# Designing a nanobody against a DUF503 domain-containing protein from Spartinivicinus

Target sequence: MVIQLLTLFFHLPGCRSLKEKRSRLGGLKDKFGRVTNVAITESDFHDLHQQAEWSVIIMAKDQSTVDRIIAQLELTIDQLDVLLIKITRERL

Starting nanobody, numbered sequentially rather than by an antibody scheme: QVQLQESGGGLVQAGGSLRLSCAASERTFNIKAMGWFRQAPGREREFLAQIKLSNGKTYYAESVKDRTTISRDNAKNTVYLEMNNLNADDTGIYFCAARESLLVSKGTYEFYWGQGTQVTVSS

Structure prediction before any mutation:
Amino acid sequence: MVIQLLTLFFHLPGCRSLKEKRSRLGGLKDKFGRVTNVAITESDFHDLHQQAEWSVIIMAKDQSTVDRIIAQLELTIDQLDVLLIKITRERL
Amino acid sequence: QVQLQESGGGLVQAGGSLRLSCAASERTFNIKAMGWFRQAPGREREFLAQIKLSNGKTYYAESVKDRTTISRDNAKNTVYLEMNNLNADDTGIYFCAARESLLVSKGTYEFYWGQGTQVTVSS
Repeated sequence: MVIQLLTLFFHLPGCRSLKEKRSRLGGLKDKFGRVTNVAITESDFHDLHQQAEWSVIIMAKDQSTVDRIIAQLELTIDQLDVLLIKITRERL
Repeated sequence: QVQLQESGGGLVQAGGSLRLSCAASERTFNIKAMGWFRQAPGREREFLAQIKLSNGKTYYAESVKDRTTISRDNAKNTVYLEMNNLNADDTGIYFCAARESLLVSKGTYEFYWGQGTQVTVSS
């Protein structure tokens, strides 16, 4: 059993409202919010327009399954109108 | 390990333009984004621009977006920064930065940094 916590730090250049911020980041929740092996939520900077912190917990039987989910997460992030500026990755 | 080599810095007259390039070396890791930061003496490193290598989308700091362009040469893993209408506030060390795939990082991950190239704007 593998459990990994990812903390994702985003910058949103030119973002001028919380509504715009949610629109730029909504793809993460839309795609991963109902995946059985994944818990995902915004965990800090809720009231800032140009910063966001999201936490993702992935639980799977082995590291290769976790890595497949992380690869899908990265592909999704790469399509969003946000910059990933820092990550913390920790095995629990 | 990613190695980044900046070029194109130097002395530029106010009102002029700069064109910087950053080449990523042959590497063992996937680079997913490249970008540019700068640092004036006594100040923190400031984000300027980033390009996502998977799809070509570009991002700019609000303060410079009207006069700045980031672009890439896909064949060479090279990114360029063009900035027009320079003034004294643009003087500083310009750093190339690269973000690797999330799959290759462990622990805390930010950017790999180049050594920087000095840009000095004179009147």

All structures and binding effects described here are computed predictions, not measurements.

## L102Y

What does L102Y do to target engagement?

Prediction: Probably weaker engagement than the starting design, which remains the lead. In CDR3, Leu102 sits between the target's helix (Ile70, Glu74) and strand (Leu84, Ile87). Tyrosine hydrogen-bonds to target Arg89 but loses Leu84, and the backbone bond from binder Gly107 to Arg89 breaks. The ring may be too bulky for this groove.

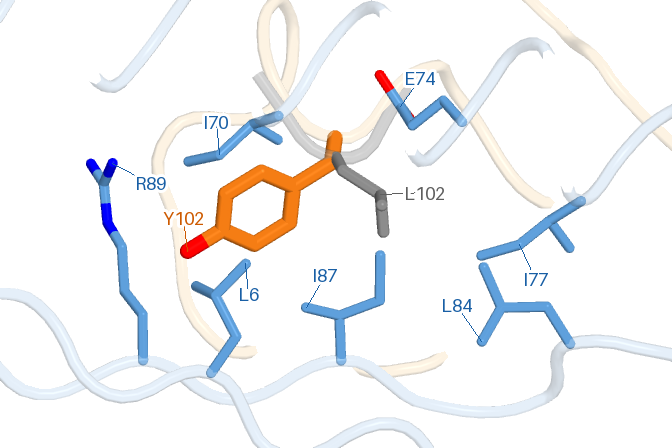
L102Y near target Ile70, Glu74, Leu84, Ile87 and Arg89, with the old side chain gray, the new one orange and target residues blue. Each close-up shows one of several predicted models, with close polar atoms joined by dashes; the discussion ignores those that don't recur across predictions.

## Y109F

Is binding preserved, improved or reduced following Y109F?

Prediction: Preserved, and the lead is unchanged. Either ring at this CDR3 position rests on target Ile87, and the backbone hydrogen bond to that residue persists. The hydroxyl appears dispensable here.

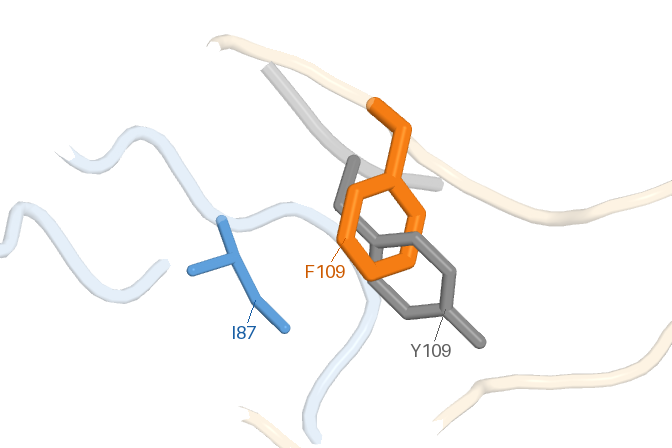
Y109F beside target Ile87.

## G107S

Tighter or looser binding after G107S?

Prediction: Neither, really, so Gly107 stays. This CDR3 residue pairs with target Arg89 backbone to backbone. Serine keeps that bond and adds no contact.

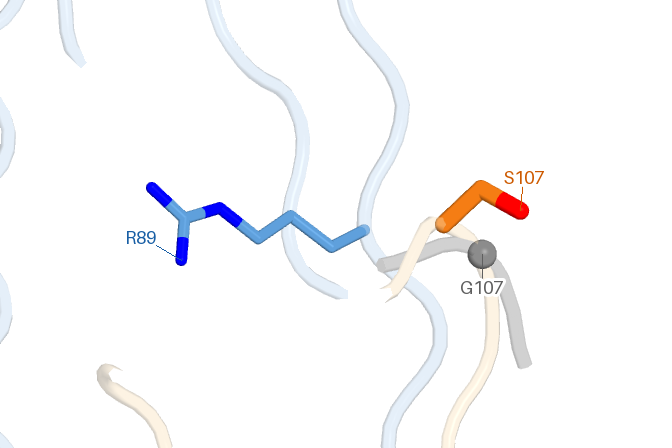
G107S beside target Arg89.

## Q50L

Would Q50L hurt how the binder sticks to the target?

Prediction: No, it should help, and this variant becomes the current lead. Both side chains at this CDR2 position lie against target Leu83, but leucine plausibly makes a better partner for it than a polar amide does. Binder Tyr59 and Glu62 also gain contact with target Pro13 and Gly14, respectively, although binder Lys106 now approaches the similarly charged target Arg89.

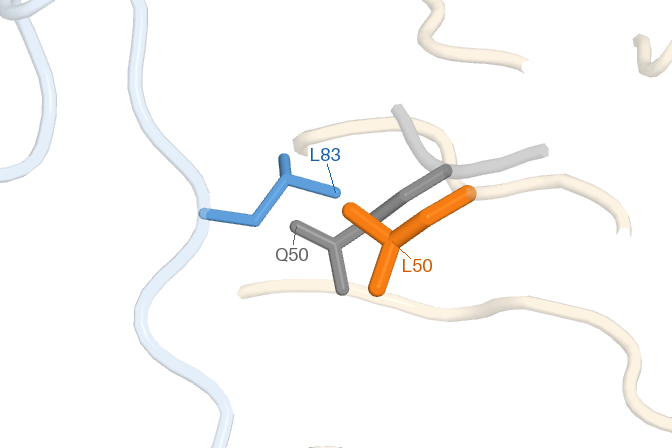
Q50L beside target Leu83.

## G107Q + F111V

Should we expect G107Q + F111V to leave binding intact, or change it?

Prediction: Change it, much for the worse, so both changes are dropped. In CDR3, Gln107 retains the backbone bond to target Arg89, and Val111 still touches target Ile85. Binder Thr108 trades its hydrogen bond to target Thr88 for simple contact. Valine may cover Ile85 less well than phenylalanine, or glutamine may strain the loop; the pair cannot tell us which.

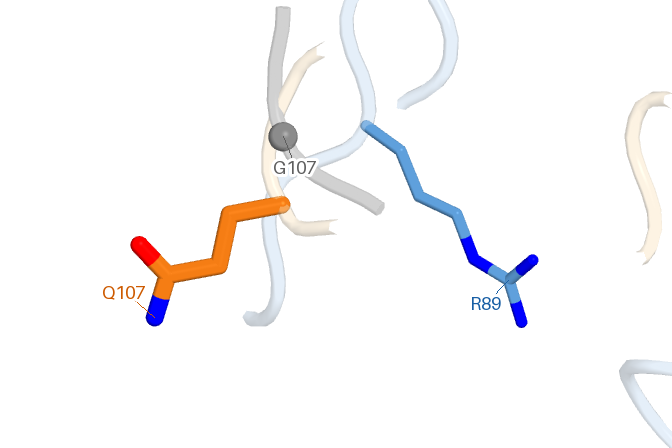
G107Q beside target Arg89.

## K32R

How does the K32R variant stack up against the current lead on binding?

Prediction: Ahead of it, so it takes over. Lys32 in CDR1 merely leans on target Glu74, whereas arginine forms salt bridges with both Glu74 and Asp78. Its broad guanidinium group seems well suited to spanning two acids a helical turn apart.

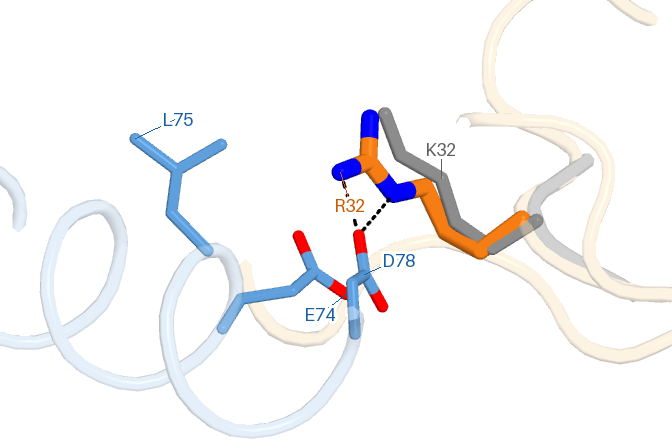
K32R near target Glu74, Leu75 and Asp78.

## N55Y

What is the consequence of N55Y for target engagement?

Prediction: Probably weaker engagement, so Asn55 stays. This CDR2 asparagine hydrogen-bonds to the backbone of target Asp78. Tyrosine instead lies against Asp78 and Gln79 and hydrogen-bonds to the latter. The new contacts apparently do not repay the lost backbone bond.

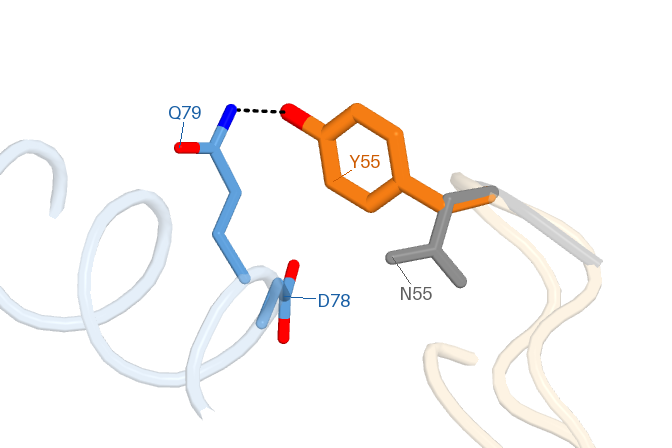
N55Y near target Asp78 and Gln79.

## E100D + F111M

Does E100D + F111M preserve, improve or reduce binding?

Prediction: Binding is reduced, and neither CDR3 change is kept. Residue 100 only grazes target Glu74 as either acid, and Met111 still meets target Ile85. Binder Glu62 loses target Gly14, but the contacts explain little. Both variants that remove Phe111 fare poorly, hinting that its ring matters, though each carries a second change.

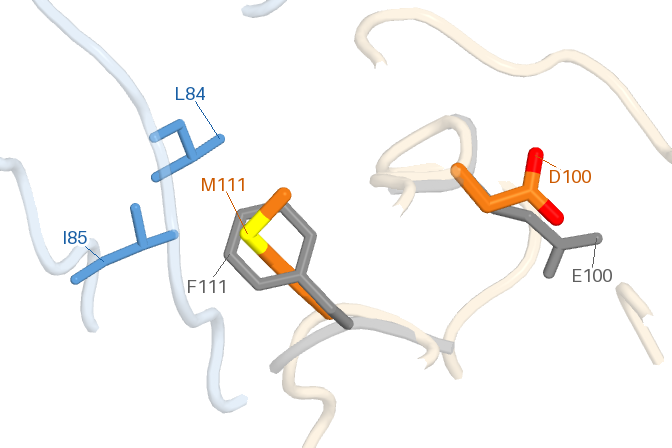
E100D + F111M with target Leu84 and Ile85.

## L102I + E110D

Is binding tighter or looser after L102I + E110D?

Prediction: Tighter, and both CDR3 changes enter the lead. Ile102 keeps leucine's contacts and also reaches target Leu6. Asp110 still touches target Lys86 but gives up glutamate's salt bridge to it, while binder Thr108 regains a hydrogen bond to target Thr88. A better fit in the groove is a plausible cause, but neither change is tested alone.

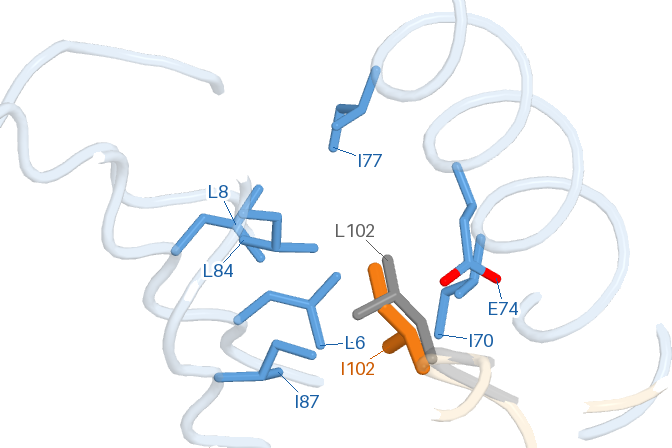
L102I among target Leu6, Ile70, Glu74, Leu84 and Ile87.

## S105V + Y109F

Would S105V + Y109F hurt the binder's hold on the target?

Prediction: No, it should actually help, and the pair is carried forward. In CDR3, Ser105 only brushes target Arg89, whereas valine settles against target Ile87. Phe109 keeps the backbone bond to Ile87 but no longer rests on it. Since Y109F alone made little difference earlier, valine's hydrophobic contact is the likelier source of the gain, though the changes may cooperate.

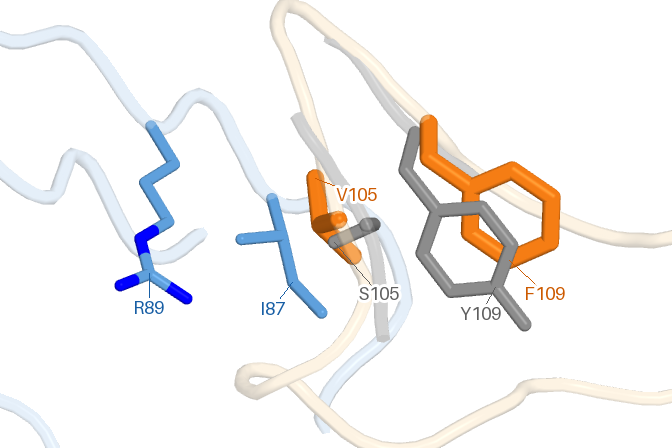
S105V + Y109F near target Ile87 and Arg89.

## L103Y + F109M

Should we expect L103Y + F109M to alter binding or leave it intact?

Prediction: Alter it, for the worse, so the lead stands. Leu103 in CDR3 covers Asp67, Ile70 and Ala71 on the target's helix; of these, tyrosine touches only Asp67. Both positions keep their backbone bonds, 103 to target Arg89 and 109 to target Ile87. Lost hydrophobic contact with the helix could explain the result, but Met109 may share the blame.

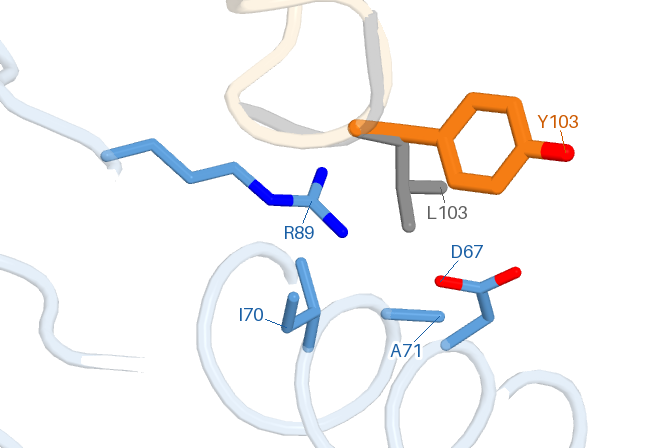
L103Y near target Asp67, Ile70, Ala71 and Arg89.

## R99K

Where does R99K stand against the current lead on binding?

Prediction: Behind it, so Arg99 stays. This CDR3 arginine forms salt bridges with target Glu74 and Asp78, while touching target Leu84 and hydrogen-bonding to its backbone. Lysine shifts to target Ile85 and loses both bridges. Positive charge alone is evidently insufficient; arginine's reach and multiple hydrogen-bond donors probably matter.

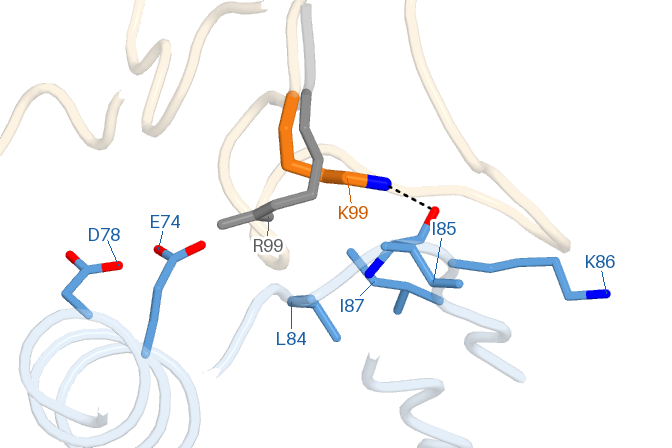
R99K near target Glu74, Asp78, Leu84 and Ile85.

## K52V

How does K52V affect target engagement?

Prediction: Probably weaker engagement, so the change is discarded. Lys52 in CDR2 hydrogen-bonds to the backbone of target Ile77, Asp78, Leu80 and Val82, where the helix gives way to a loop. Its ammonium group likely caps the exposed carbonyl oxygens there. Valine has no side-chain donor and retains only contact with Asp78.

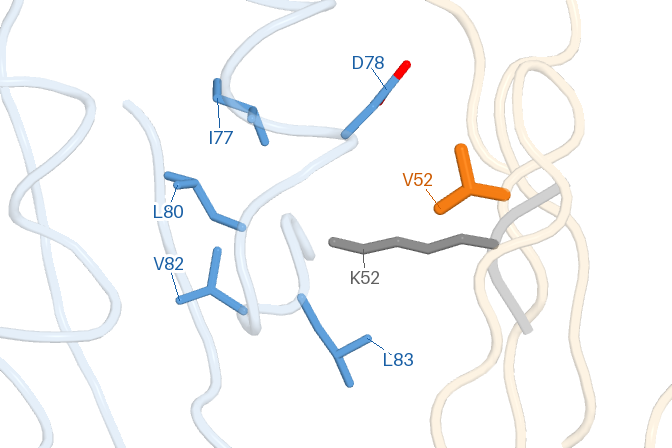
K52V near target Ile77, Asp78, Leu80 and Val82.

## K52S

Is binding preserved, improved or reduced by K52S?

Prediction: Reduced, and Lys52 remains. Serine can donate a hydrogen bond, yet makes no lasting contact with the target. As with valine, binder Ser54 picks up a bond to target Asp78, and binder Tyr59 swaps its bond to target Asp81 for one to the Leu80 backbone. Neither seems to replace a long, charged side chain.

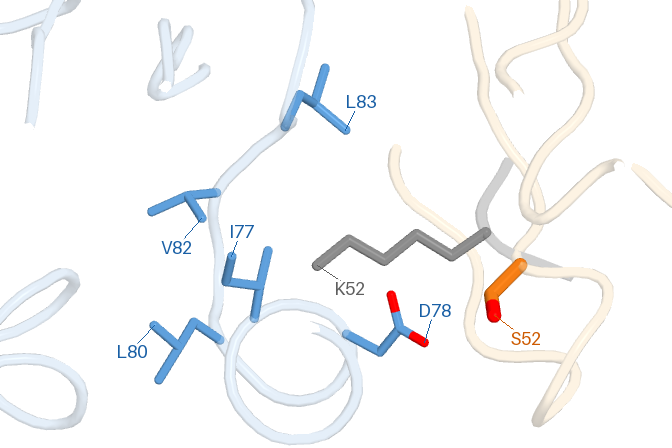
K52S near target Ile77, Asp78, Leu80 and Val82.

## R99K + F109Y

Tighter or looser binding with R99K + F109Y?

Prediction: Much looser, so neither change is adopted. Lys99 again forfeits the salt bridges to target Glu74 and Asp78, while Tyr109 keeps the backbone bond to target Ile87. Framework Phe47 also loses target His11. The drop exceeds that of R99K alone, suggesting that tyrosine carries a cost in this setting, although its own contacts do not show why.

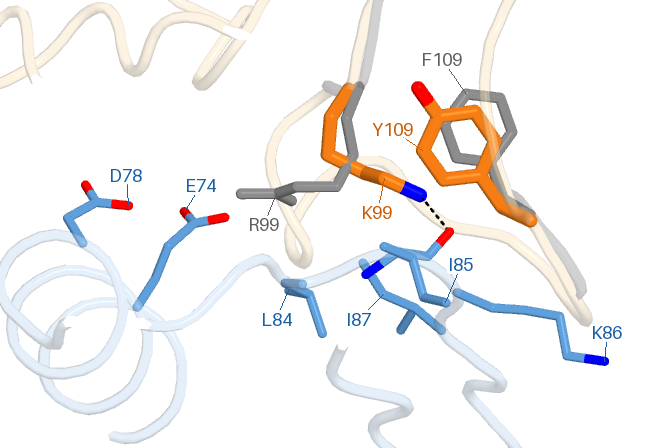
R99K + F109Y near target Glu74, Asp78, Ile85 and Ile87.

## F109D

Would F109D hurt how the binder sticks?

Prediction: Yes, it is expected to hurt, so Phe109 stays. The backbone bond to target Ile87 survives, though binder Tyr59 loses its bond to target Asp81. The local contacts offer no explanation. A charge may be unwelcome beside hydrophobic Ile87, or the ring may support the shape of CDR3.

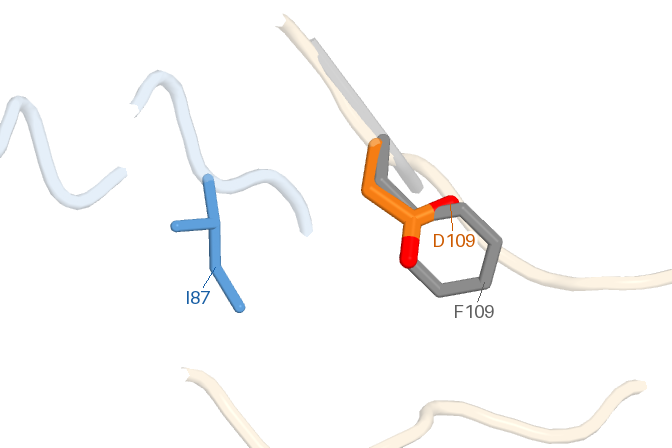
F109D beside target Ile87.

## R32K + S101R

Should we expect binding to stay intact or change with R32K + S101R?

Prediction: Change, for the worse, leaving the lead as it is. Lys32 keeps the salt bridge to target Asp78 but not the one to Glu74. In CDR3, Ser101 hydrogen-bonds to Glu74, which the much larger arginine scarcely reaches. Binder Ile102 also loses its backbone bond to target Arg89. The reversal at 32 fits the earlier gain from K32R, and Arg101 may add to the loss.

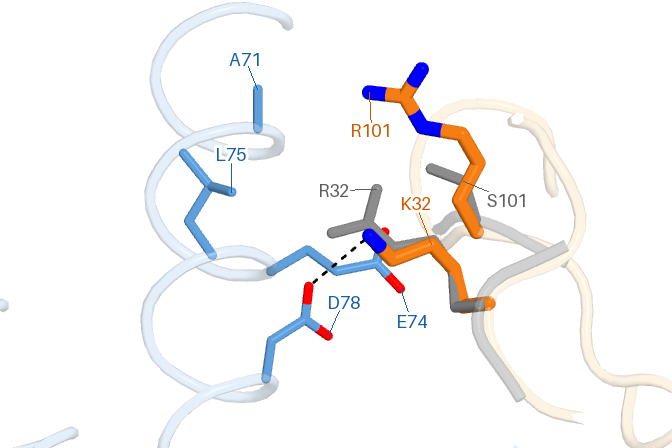
R32K + S101R near target Ala71, Glu74, Leu75 and Asp78.

## Y59D + I102V

How does Y59D + I102V compare with the current lead on binding?

Prediction: Far behind it, so both changes are rejected. Tyr59 in CDR2 touches target Pro13, Asp81 and Leu83 and hydrogen-bonds to Asp81. Aspartate retains only Leu83 and puts a negative charge near Asp81. Meanwhile, the shorter Val102 no longer reaches target Leu84. Charge repulsion and an underfilled groove may both contribute.

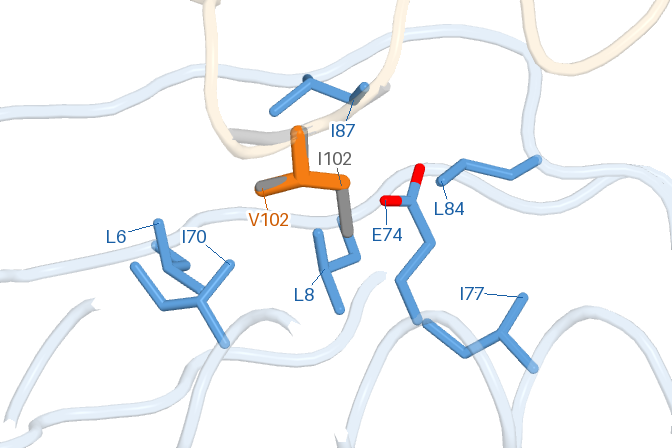
I102V among target Leu6, Ile70, Glu74, Leu84 and Ile87.

## K32R + Q50L + L102I + S105V + Y109F + E110D

The best design overall carries these changes. It is predicted to bind far better than the starting nanobody, and its interface is modelled with confidence.

Its sequence: QVQLQESGGGLVQAGGSLRLSCAASERTFNIRAMGWFRQAPGREREFLALIKLSNGKTYYAESVKDRTTISRDNAKNTVYLEMNNLNADDTGIYFCAARESILVVKGTFDFYWGQGTQVTVSS

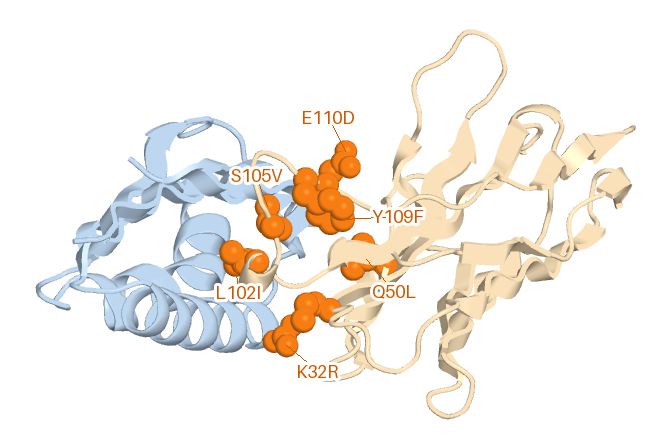
The whole final complex, with the target pale blue, the binder pale orange and side chains that differ from the start as orange spheres.

## What this target wants from a binder

At the target's acidic helix, the predictions favor arginines at binder positions 32 and 99, each bridging Glu74 and Asp78, with a small hydrogen-bonding residue such as Ser101 alongside. At the helix's end, they favor Lys52 and Asn55 bonding to the target backbone.

On the hydrophobic surfaces, they favor aliphatic side chains: Leu50 against target Leu83, Ile102 in the groove between helix and strand, Leu103 on the helix and Val105 against target Ile87. Binder residues 107 and 109 pair with the strand through their backbones, with glycine or serine tolerated at 107 and an aromatic ring preferred at 109. Binder Tyr59 near target Asp81 and Phe111 on target Ile85 look worth keeping. The evidence for Tyr59, Ser101, Ile102, Leu103, Val105 and Phe111 comes from paired changes and is less certain.

The predictions argue against lysine in place of either arginine, short side chains at 52, tyrosine at 55 or 102, and aspartate at 109. More tentatively, they disfavor tyrosine at 103 and an acid facing target Asp81.